# Fitting an antibody to a tyrosine on a helical repeat protein

A tyrosine, offering both an aromatic ring and a hydroxyl, stands out in this helical site on a tetratricopeptide repeat-containing protein from Myroides marinus. The binder is an antibody Fv with a heavy and a light chain. Every structure and binding effect here is computed rather than measured.

Target: MSIECIRHIENSCEIKQRLALEQESQNNYTVAINYYLEALGRIELLCSSYNAYIELGPSLYIQYIETSLKLAKLYKKEDHYDKYHAVIHKIKSFIINLKSTLNNNKTILNQLNSITEKIN

Starting binder: VH: QVQLVQSGAEVKKPGSSVKVSCKTSGGSFRYFATNWVRQAPGQGPEWMGRVIPLFDITNYAQKFQGRITITADKSTSTAYMELSSLTSEDTAIYYCARHYFSDNPTDFLYWGQGTLVTVSS VL: QSVLTQPPSASGTPGQRVTISCSGSSSNIGDLGGNWYQHLPGTAPKLLMSSNGDRPSGVPARFSGSKSGTSASLAISGLRSEDEADYYCASIDRRLDGLVFGGGTKLTVL

Structure prediction before any mutation:
């Protein structure tokens, strides 16, 4: 994956997140959910690239967690409680694993602790 | 303790396929990328590809595109690598190895014992 | 040919310091540095040095890694007979968006 390709995927992700927020503000939650799922697909694609690891580093994992939590909020609003609980469980487990492997990165640890407080 | 246990040695004919398994025990499977690395006699290691169970995503080295399939079964904590259209040049020891998904992707802390695949007529 | 170039052999006597070089390019070692693996016959490779210079648990302090430009070096101080092994460098390669290894260096302890 080239640097140009990474930029295109990041831009696409940003567009999908903006569209999700616009639909959410209009109470179009089903459409907003689909845009958040598209945004997550782009973040996951970046997380699979060695070149994206070099360019972006652990900030991708923070974006994945934050976008997933926005998705979970909408699942809860739409009474999709099984999906809501699945996302929350997955994200809590992911944060635990990240803290254990990124323990020397104070900036990321502070972000993870802040997110953990918001979930609780 | 994390352990990666691979399937046993195989002898294959040219043109056939091989499927090697790599079972993880004693640790998390989902949050680690499982990589496949082979080493032919007299050569350095060669990265073949990986699976990321967390995202259900695979990456293949360009050399093996079209011949390789890597999969993961989260329920059994087992990764698989299948290589098709075998030639004698595919004779090697095949290793599974894994790294923390969030860490340096070249830091393989855990390795399987290796699986010898011999391709001969 | 391996993307990363290592001398095919190296040697030293017990107690000496030996260095093993790994030549890459700006698309690999020049960006992230290199990792080092020790390979003893009949066993799986073992991570010896991470690209950031850290040693995994159980790796003696006499092993150290460094990087200069597009090359990486593994240094072994206080050489011991048990250090006789094959040594491989590895790196991410931007052109391949994947991992590359060196061809290896056979270290002999005289």
């Amino acid at each position: 994956m080239s640097i140009e390709c990474i930029r295109h995927i990041e831009n696409s992700c940003e567009i999908k997140q903006r569209l999700a927020l616009e639909q959410e503000s209009q109470n179009n939650y089903t459409v907003a959910i689909n845009y958040y799922l598209e945004a997550l697909g782009r973040i996951e694609l970046l997380c699979s690239s060695y070149n994206a690891y070099i360019e972006l580093g652990p900030s991708l994992y923070i974006q994945y967690i934050e976008t997933s939590l926005k998705l979970a909020k909408l699942y809860k609003k739409e009474d999709h409680y099984d999906k809501y609980h699945a996302v929350i469980h997955k994200i809590k487990s992911f944060i635990i694993n990240l803290k254990s492997t990124l323990n020397n990165n104070k900036t990321i640890l502070n972000q993870l602790n802040s997110i953990t407080e918001k979930i609780n | 303790q994390v352990q990666l246990v691979q399937s046993g040695a195989e002898v294959k004919k040219p043109g056939s396929s091989v499927k090697v398994s790599c079972k993880t025990s004693g640790g998390s499977f989902r949050y680690f990328a499982t990589n496949w690395v082979r080493q032919a006699p007299g050569q350095g290691p060669e990265w073949m590809g990986r699976v990321i169970p967390l995202f259900d995503i695979t990456n293949y080295a360009q050399k093996f595109q079209g011949r390789i399939t890597i999969t993961a079964d989260k329920s059994t904590s087992t990764a698989y690598m299948e290589l098709s259209s075998l030639t004698s040049e595919d004779t090697a020891i095949y290793y599974c190895a894994r790294h923390y998904f969030s860490d340096n992707p070249t830091d393989f802390l855990y390795w399987g014992q290796g699986t010898l695949v011999t391709v001969s007529s | 040919q391996s993307v990363l170039t290592q001398p095919p052999s190296a040697s030293g006597t017990p107690g000496q310091r030996v260095t093993i070089s790994c030549s890459g390019s700006s698309s690999n070692i020049g960006d992230l540095g290199g990792n080092w693996y020790q390979h003893l016959p009949g066993t799986a490779p073992k991570l010896l040095m991470s690209s950031n210079g850290d040693r995994p648990s159980g790796v003696p302090a006499r092993f150290s890694g460094s990087k200069s430009g597009t090359s990486a070096s593994l240094a072994i101080s206080g050489l011991r007979s048990e250090d006789e092994a094959d040594y491989y460098c590895a790196s991410i390669d931007r052109r391949l968006d994947g991992l590359v290894f060196g061809g290896g260096t056979k270290l002999t302890v005289l």

Numbering runs sequentially along each chain, without an antibody numbering scheme. Initially, heavy W47, R50 and P105 and light I92 and L99 surround that tyrosine, target Y50. Each variant is built on the current lead and compared with it.

## CDR-H2, CDR-H3 and CDR-L3

Q: How would heavy L54F/D103L with light D97E change the binder's engagement with the target?

A: It greatly weakens predicted engagement, leaving no reliable pose. In the lead, heavy L54 rests against target F94, and heavy D103 grazes target Y53. Light D97 hydrogen-bonds to target S49 and the backbone of M1, Y50 and N51. Glutamate keeps the charge but may overshoot those partners, though no change is tested alone.

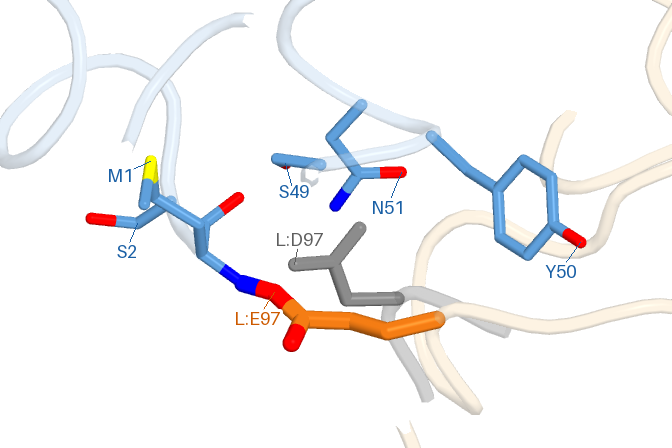
Light D97E near target M1, S49, Y50 and N51, with the old side chain gray, the new one orange and the target blue. Here and below, any dashes link polar atoms that lie close in one sampled model; the text counts only contacts that most of the models share.

Q: How does heavy R50Q/S102V with light I92M look for binding?

A: Very poor; predicted binding deteriorates sharply and the placement becomes uncertain. Heavy R50 normally lies against target Y50 and hydrogen-bonds to it and to the S48 backbone, a reach glutamine may lack. Light I92 packs against target Y50 and I54, while heavy S102 is only a marginal contact. Any of these changes could contribute.

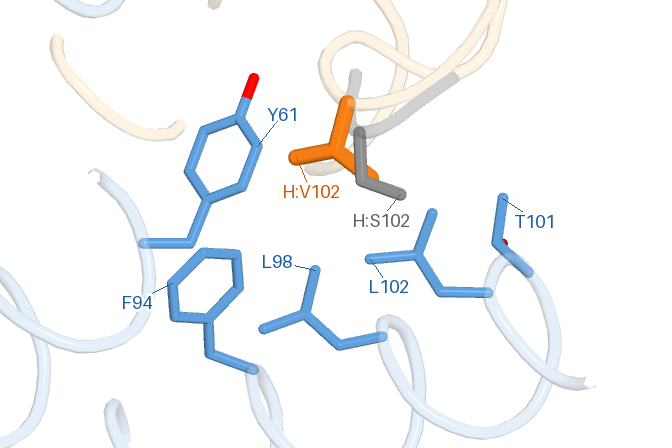
Heavy S102V with target Y61, F94, L98, T101 and L102.

Q: After heavy R50N/Y100R with light R94H, does the binder bind more or less avidly?

A: Far less avidly, the prediction suggests, with no trustworthy arrangement. Heavy R50 is shortened again, and heavy Y100 gives up the ring that leans on target T101. Light R94 forms a salt bridge with target E55 in the lead, which a shorter, mostly neutral histidine is unlikely to reproduce.

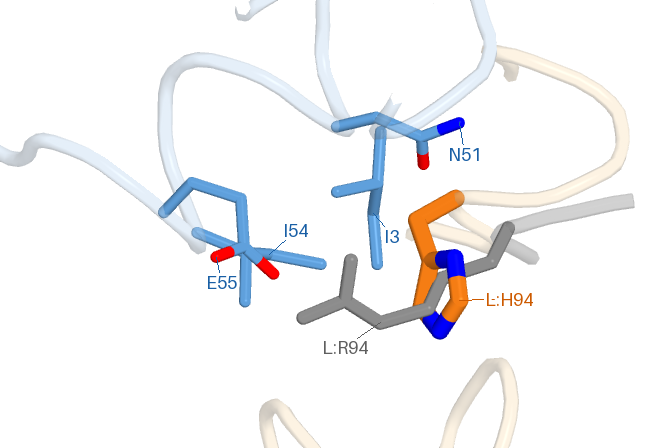
Light R94H, laid onto the earlier pose, with target N51, I54 and E55.

## Along CDR-H3

Q: Is the heavy S102G variant better, worse or a tie?

A: A tie in predicted binding, so the lead stays. The serine only skims target Y53, Y61, T101 and L102, and glycine similarly skims Y61, L98 and L102. The hydroxyl apparently contributes little here.

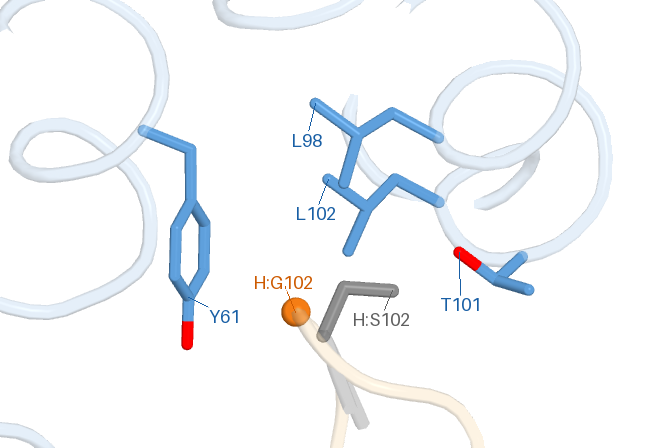
Heavy S102G with target Y61, L98, T101 and L102.

Q: Does the heavy T106F variant lose affinity for the target?

A: No, it gains predicted affinity and becomes the current lead. Threonine has no lasting target contact, whereas phenylalanine reaches target Y50 and I54, plausibly covering their nonpolar surfaces.

Other contacts shift too. Heavy F32 meets target N97, and the heavy F101 backbone hydrogen-bonds to target T101. Heavy N104 loses its backbone bond to target Y53, and heavy P105 leaves target Y50.

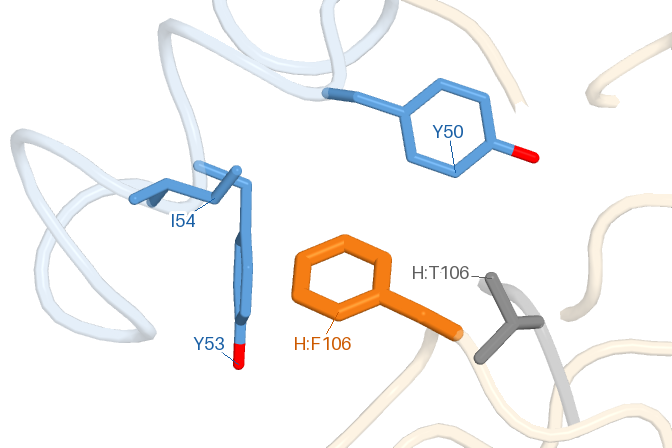
Heavy T106F with target Y50, Y53 and I54.

## The aromatic contacts and CDR-L3

Q: Will heavy F32V with light R94I/L99F let the binder engage the target more strongly?

A: No, much less strongly in the model, which cannot settle on a pose. Isoleucine cannot keep light R94's salt bridge to target E55. Phenylalanine may crowd target Y50, where light L99 sits, and valine shrinks heavy F32, which touches target N97 and T101. Their separate costs are unknown.

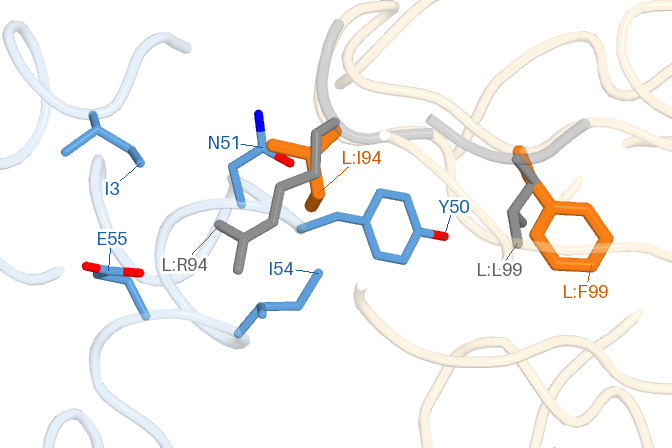
Light R94I/L99F, laid onto the earlier pose, with target Y50, N51, I54 and E55.

Q: How would heavy F32L/F55Y with light D97E change engagement?

A: Predicted engagement falls steeply, and no convincing complex emerges. Heavy F55 fits against target E44, C47 and Y64, where an added hydroxyl may lack room. Heavy F32 loses its ring, and light D97 is again lengthened within its hydrogen-bond network. The recurrence makes D97E suspect without isolating it.

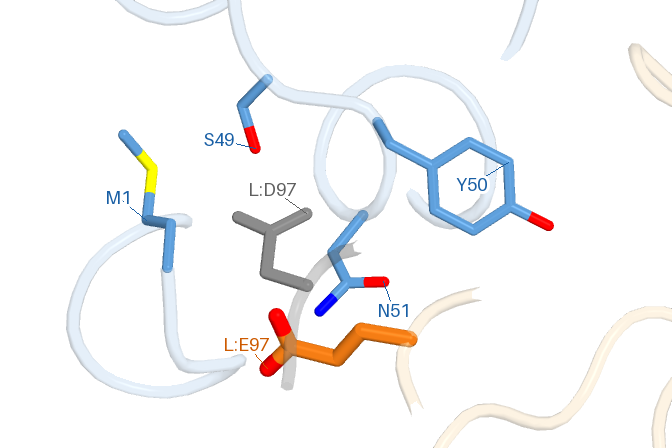
Light D97E with target M1, S49, Y50 and N51.

Q: How does heavy Y100I look for binding?

A: Poor; modelled binding deteriorates. Tyrosine packs against target T101, while isoleucine hardly reaches it. The cost may come from losing that contact with nothing in return, or from altering the loop's shape.

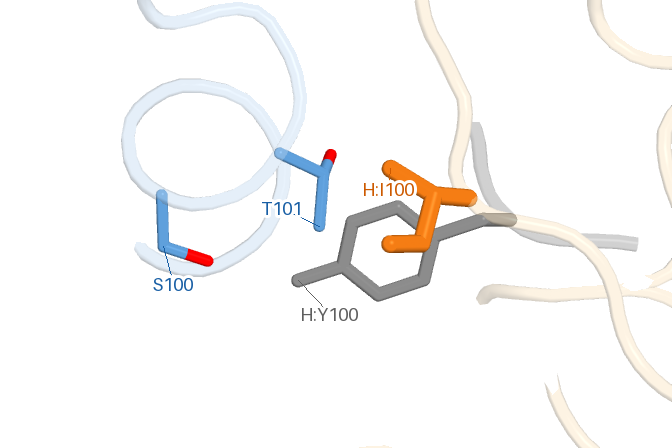
Heavy Y100I with target S100 and T101.

Q: After heavy Y31V/F55V with light G98L, does the binder bind more or less avidly?

A: Much less avidly, by prediction, and its position is unresolved. Heavy Y31 covers target S93, F94 and N97, and heavy F55 covers E44, C47 and Y64. Valines probably cannot fill either space. Leucine also adds bulk at light G98, which just brushes target Y50.

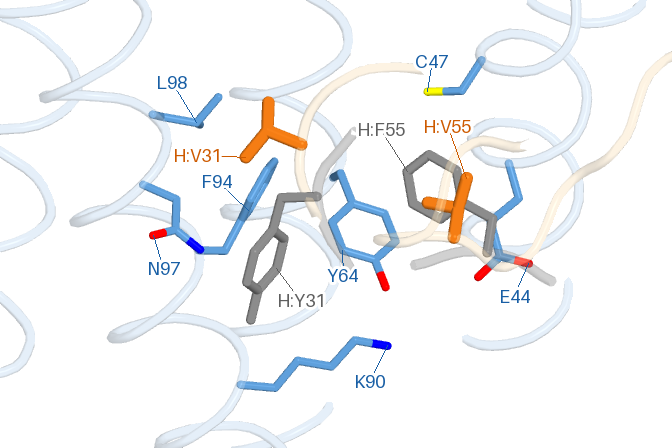
Heavy Y31V/F55V with target E44, C47, Y64, K90, F94 and N97.

## CDR-H3 and its neighbors, facing target T101

Q: Is the heavy D103Y variant better, worse or a tie?

A: Far worse in predicted binding, with no dependable pose. The aspartate only grazes target L102, N104 and N105, so its contacts do not explain the loss. Perhaps the loop needs a small or charged side chain here.

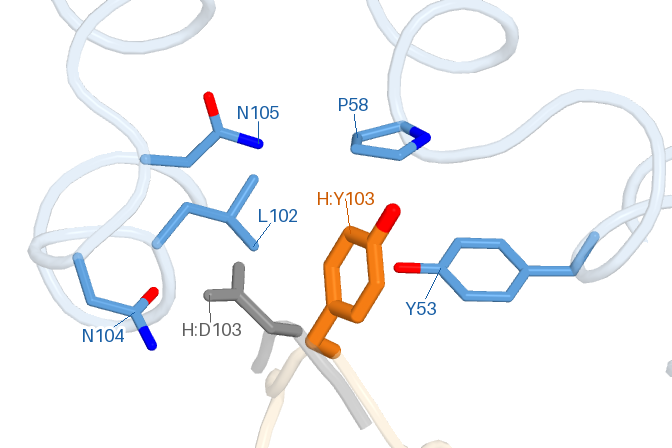
Heavy D103Y with target Y53, L102, N104 and N105.

Q: Does the heavy F101L variant lose affinity?

A: No, its computed affinity rises, and it takes over as lead. Leucine keeps the packing against target Y61, while this residue's backbone hydrogen bond moves from target T101 to Y61.

Heavy F55 now reaches target Y61, and heavy S102 hydrogen-bonds to target T101 and packs against L102. Heavy F32 leaves target N97 and T101, and heavy S28 loses a bond to N97. The smaller hydrophobe may let the loop seat more comfortably.

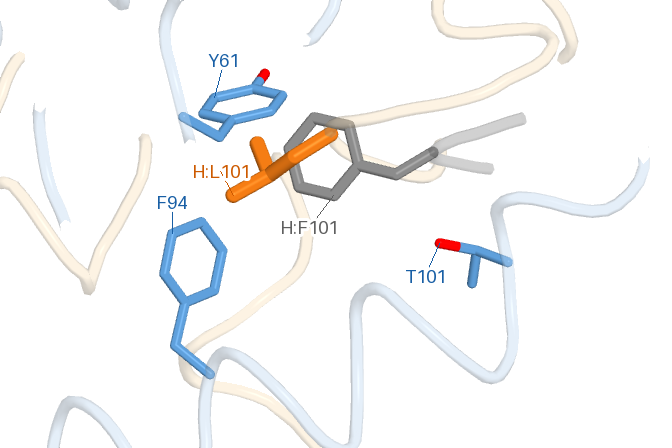
Heavy F101L with target Y61, F94 and T101.

Q: Will heavy S102G/D103L with light L99M let the binder engage more strongly?

A: No, less strongly, according to the prediction. Glycine gives up heavy S102's new contacts. Heavy D103 now packs against target T101 and L102 and hydrogen-bonds to the N103 backbone, which leucine's side chain cannot do. Light M99 does not hold the leucine's contact with target Y50, and heavy H99 loses its bond to that tyrosine.

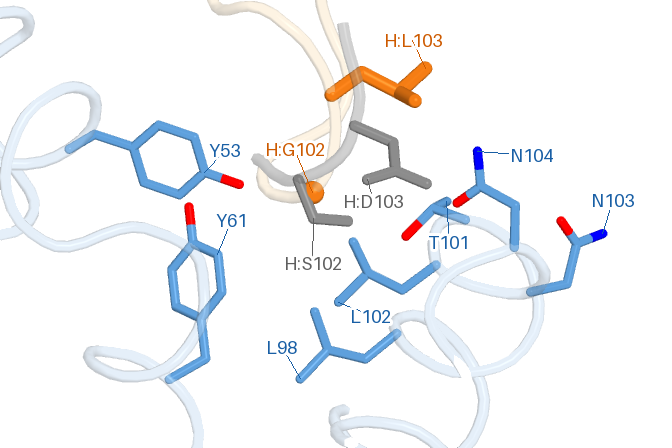
Heavy S102G/D103L with target Y53, T101, L102 and N103.

Q: How would heavy I57T/S102G with light L99M change engagement?

A: It strengthens predicted engagement, and all three changes carry forward. Heavy T57 stays against target E44 but drops isoleucine's contact with S48; a polar side chain may suit that acidic neighbor. Heavy G102 trades serine's contacts for a backbone bond to target Y53, and light M99 holds onto target Y50. Heavy R50 moves a hydrogen bond from target Y50 to the C47 backbone.

The previous variant shares S102G and L99M, so the difference lies in keeping heavy D103, adding I57T, or both.

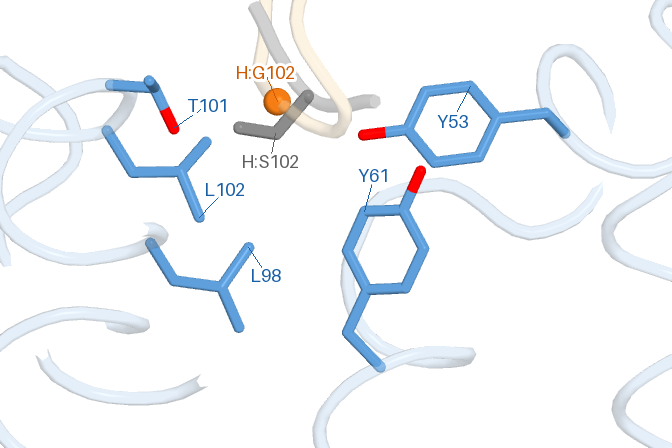
Heavy S102G with target Y53, Y61, T101 and L102.

Q: How does heavy F32A/H99V/Y100P look for binding?

A: Promising; predicted binding improves, and this becomes the lead. Neither phenylalanine nor alanine at heavy 32 steadily touches the target. Valine removes heavy H99's hydrogen bond to target Y50, and heavy P100 scarcely meets target T101, where tyrosine packs. Heavy R50 also loses its bond to target C47.

The gains appear elsewhere: heavy R30 meets target K90, and heavy L101 packs against target F94 and bonds to T101 through its backbone. Proline may help shape the loop, which would explain its faring differently from isoleucine, but no change can claim the credit alone.

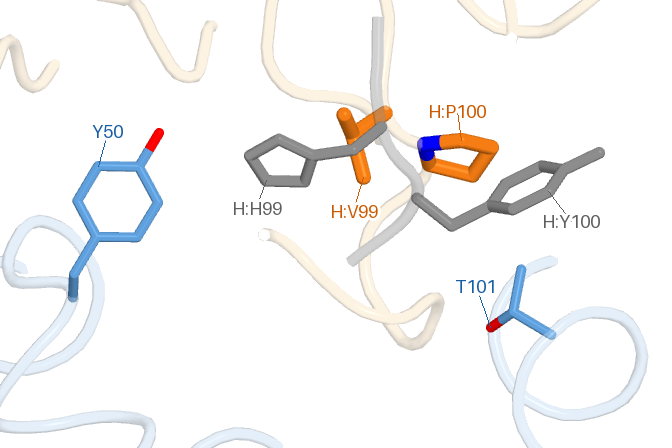
Heavy H99V/Y100P with target Y50 and T101.

## What this target wants

The best design overall carries heavy F32A/I57T/H99V/Y100P/F101L/S102G/T106F and light L99M. It has a confidently modelled interface and is predicted to bind far better than the start.

Final binder: VH: QVQLVQSGAEVKKPGSSVKVSCKTSGGSFRYAATNWVRQAPGQGPEWMGRVIPLFDTTNYAQKFQGRITITADKSTSTAYMELSSLTSEDTAIYYCARVPLGDNPFDFLYWGQGTLVTVSS VL: QSVLTQPPSASGTPGQRVTISCSGSSSNIGDLGGNWYQHLPGTAPKLLMSSNGDRPSGVPARFSGSKSGTSASLAISGLRSEDEADYYCASIDRRLDGMVFGGGTKLTVL

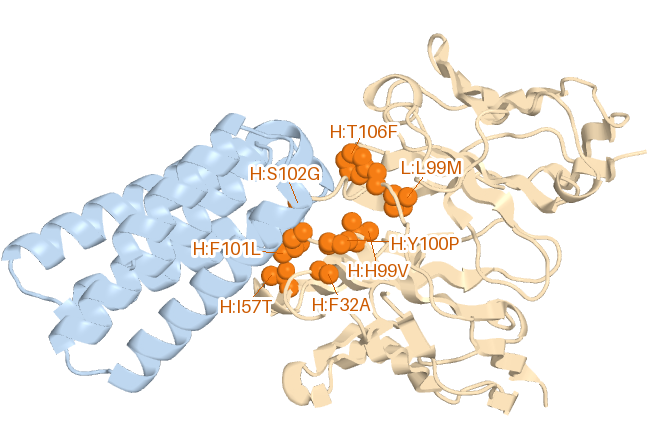
The final complex, with the target pale blue, the binder pale orange and the changed side chains as orange spheres.

The predictions favor enclosing target Y50 with heavy W47, R50 and P105 and light I92, with a hydrogen bond from heavy N35. They favor phenylalanine at heavy 106, although its contacts with target Y50 and I54 are not evident in the final model.

Across target Y61, Y64 and F94, the favored design uses rings at heavy 31 and 55 and leucines at heavy 54 and 101. Its polar anchors are heavy R50 at the target S48 backbone, light R94 at target E55 and light D97 at target S49 to N51. Every variant replacing one of those anchors fares far worse in prediction, though always alongside other changes.

In CDR-H3, the predictions favor keeping heavy D103 and accept proline at 100 and glycine at 102 in combination with other changes. They argue against isoleucine alone at heavy 100 and against bulky side chains at heavy 103, especially tyrosine.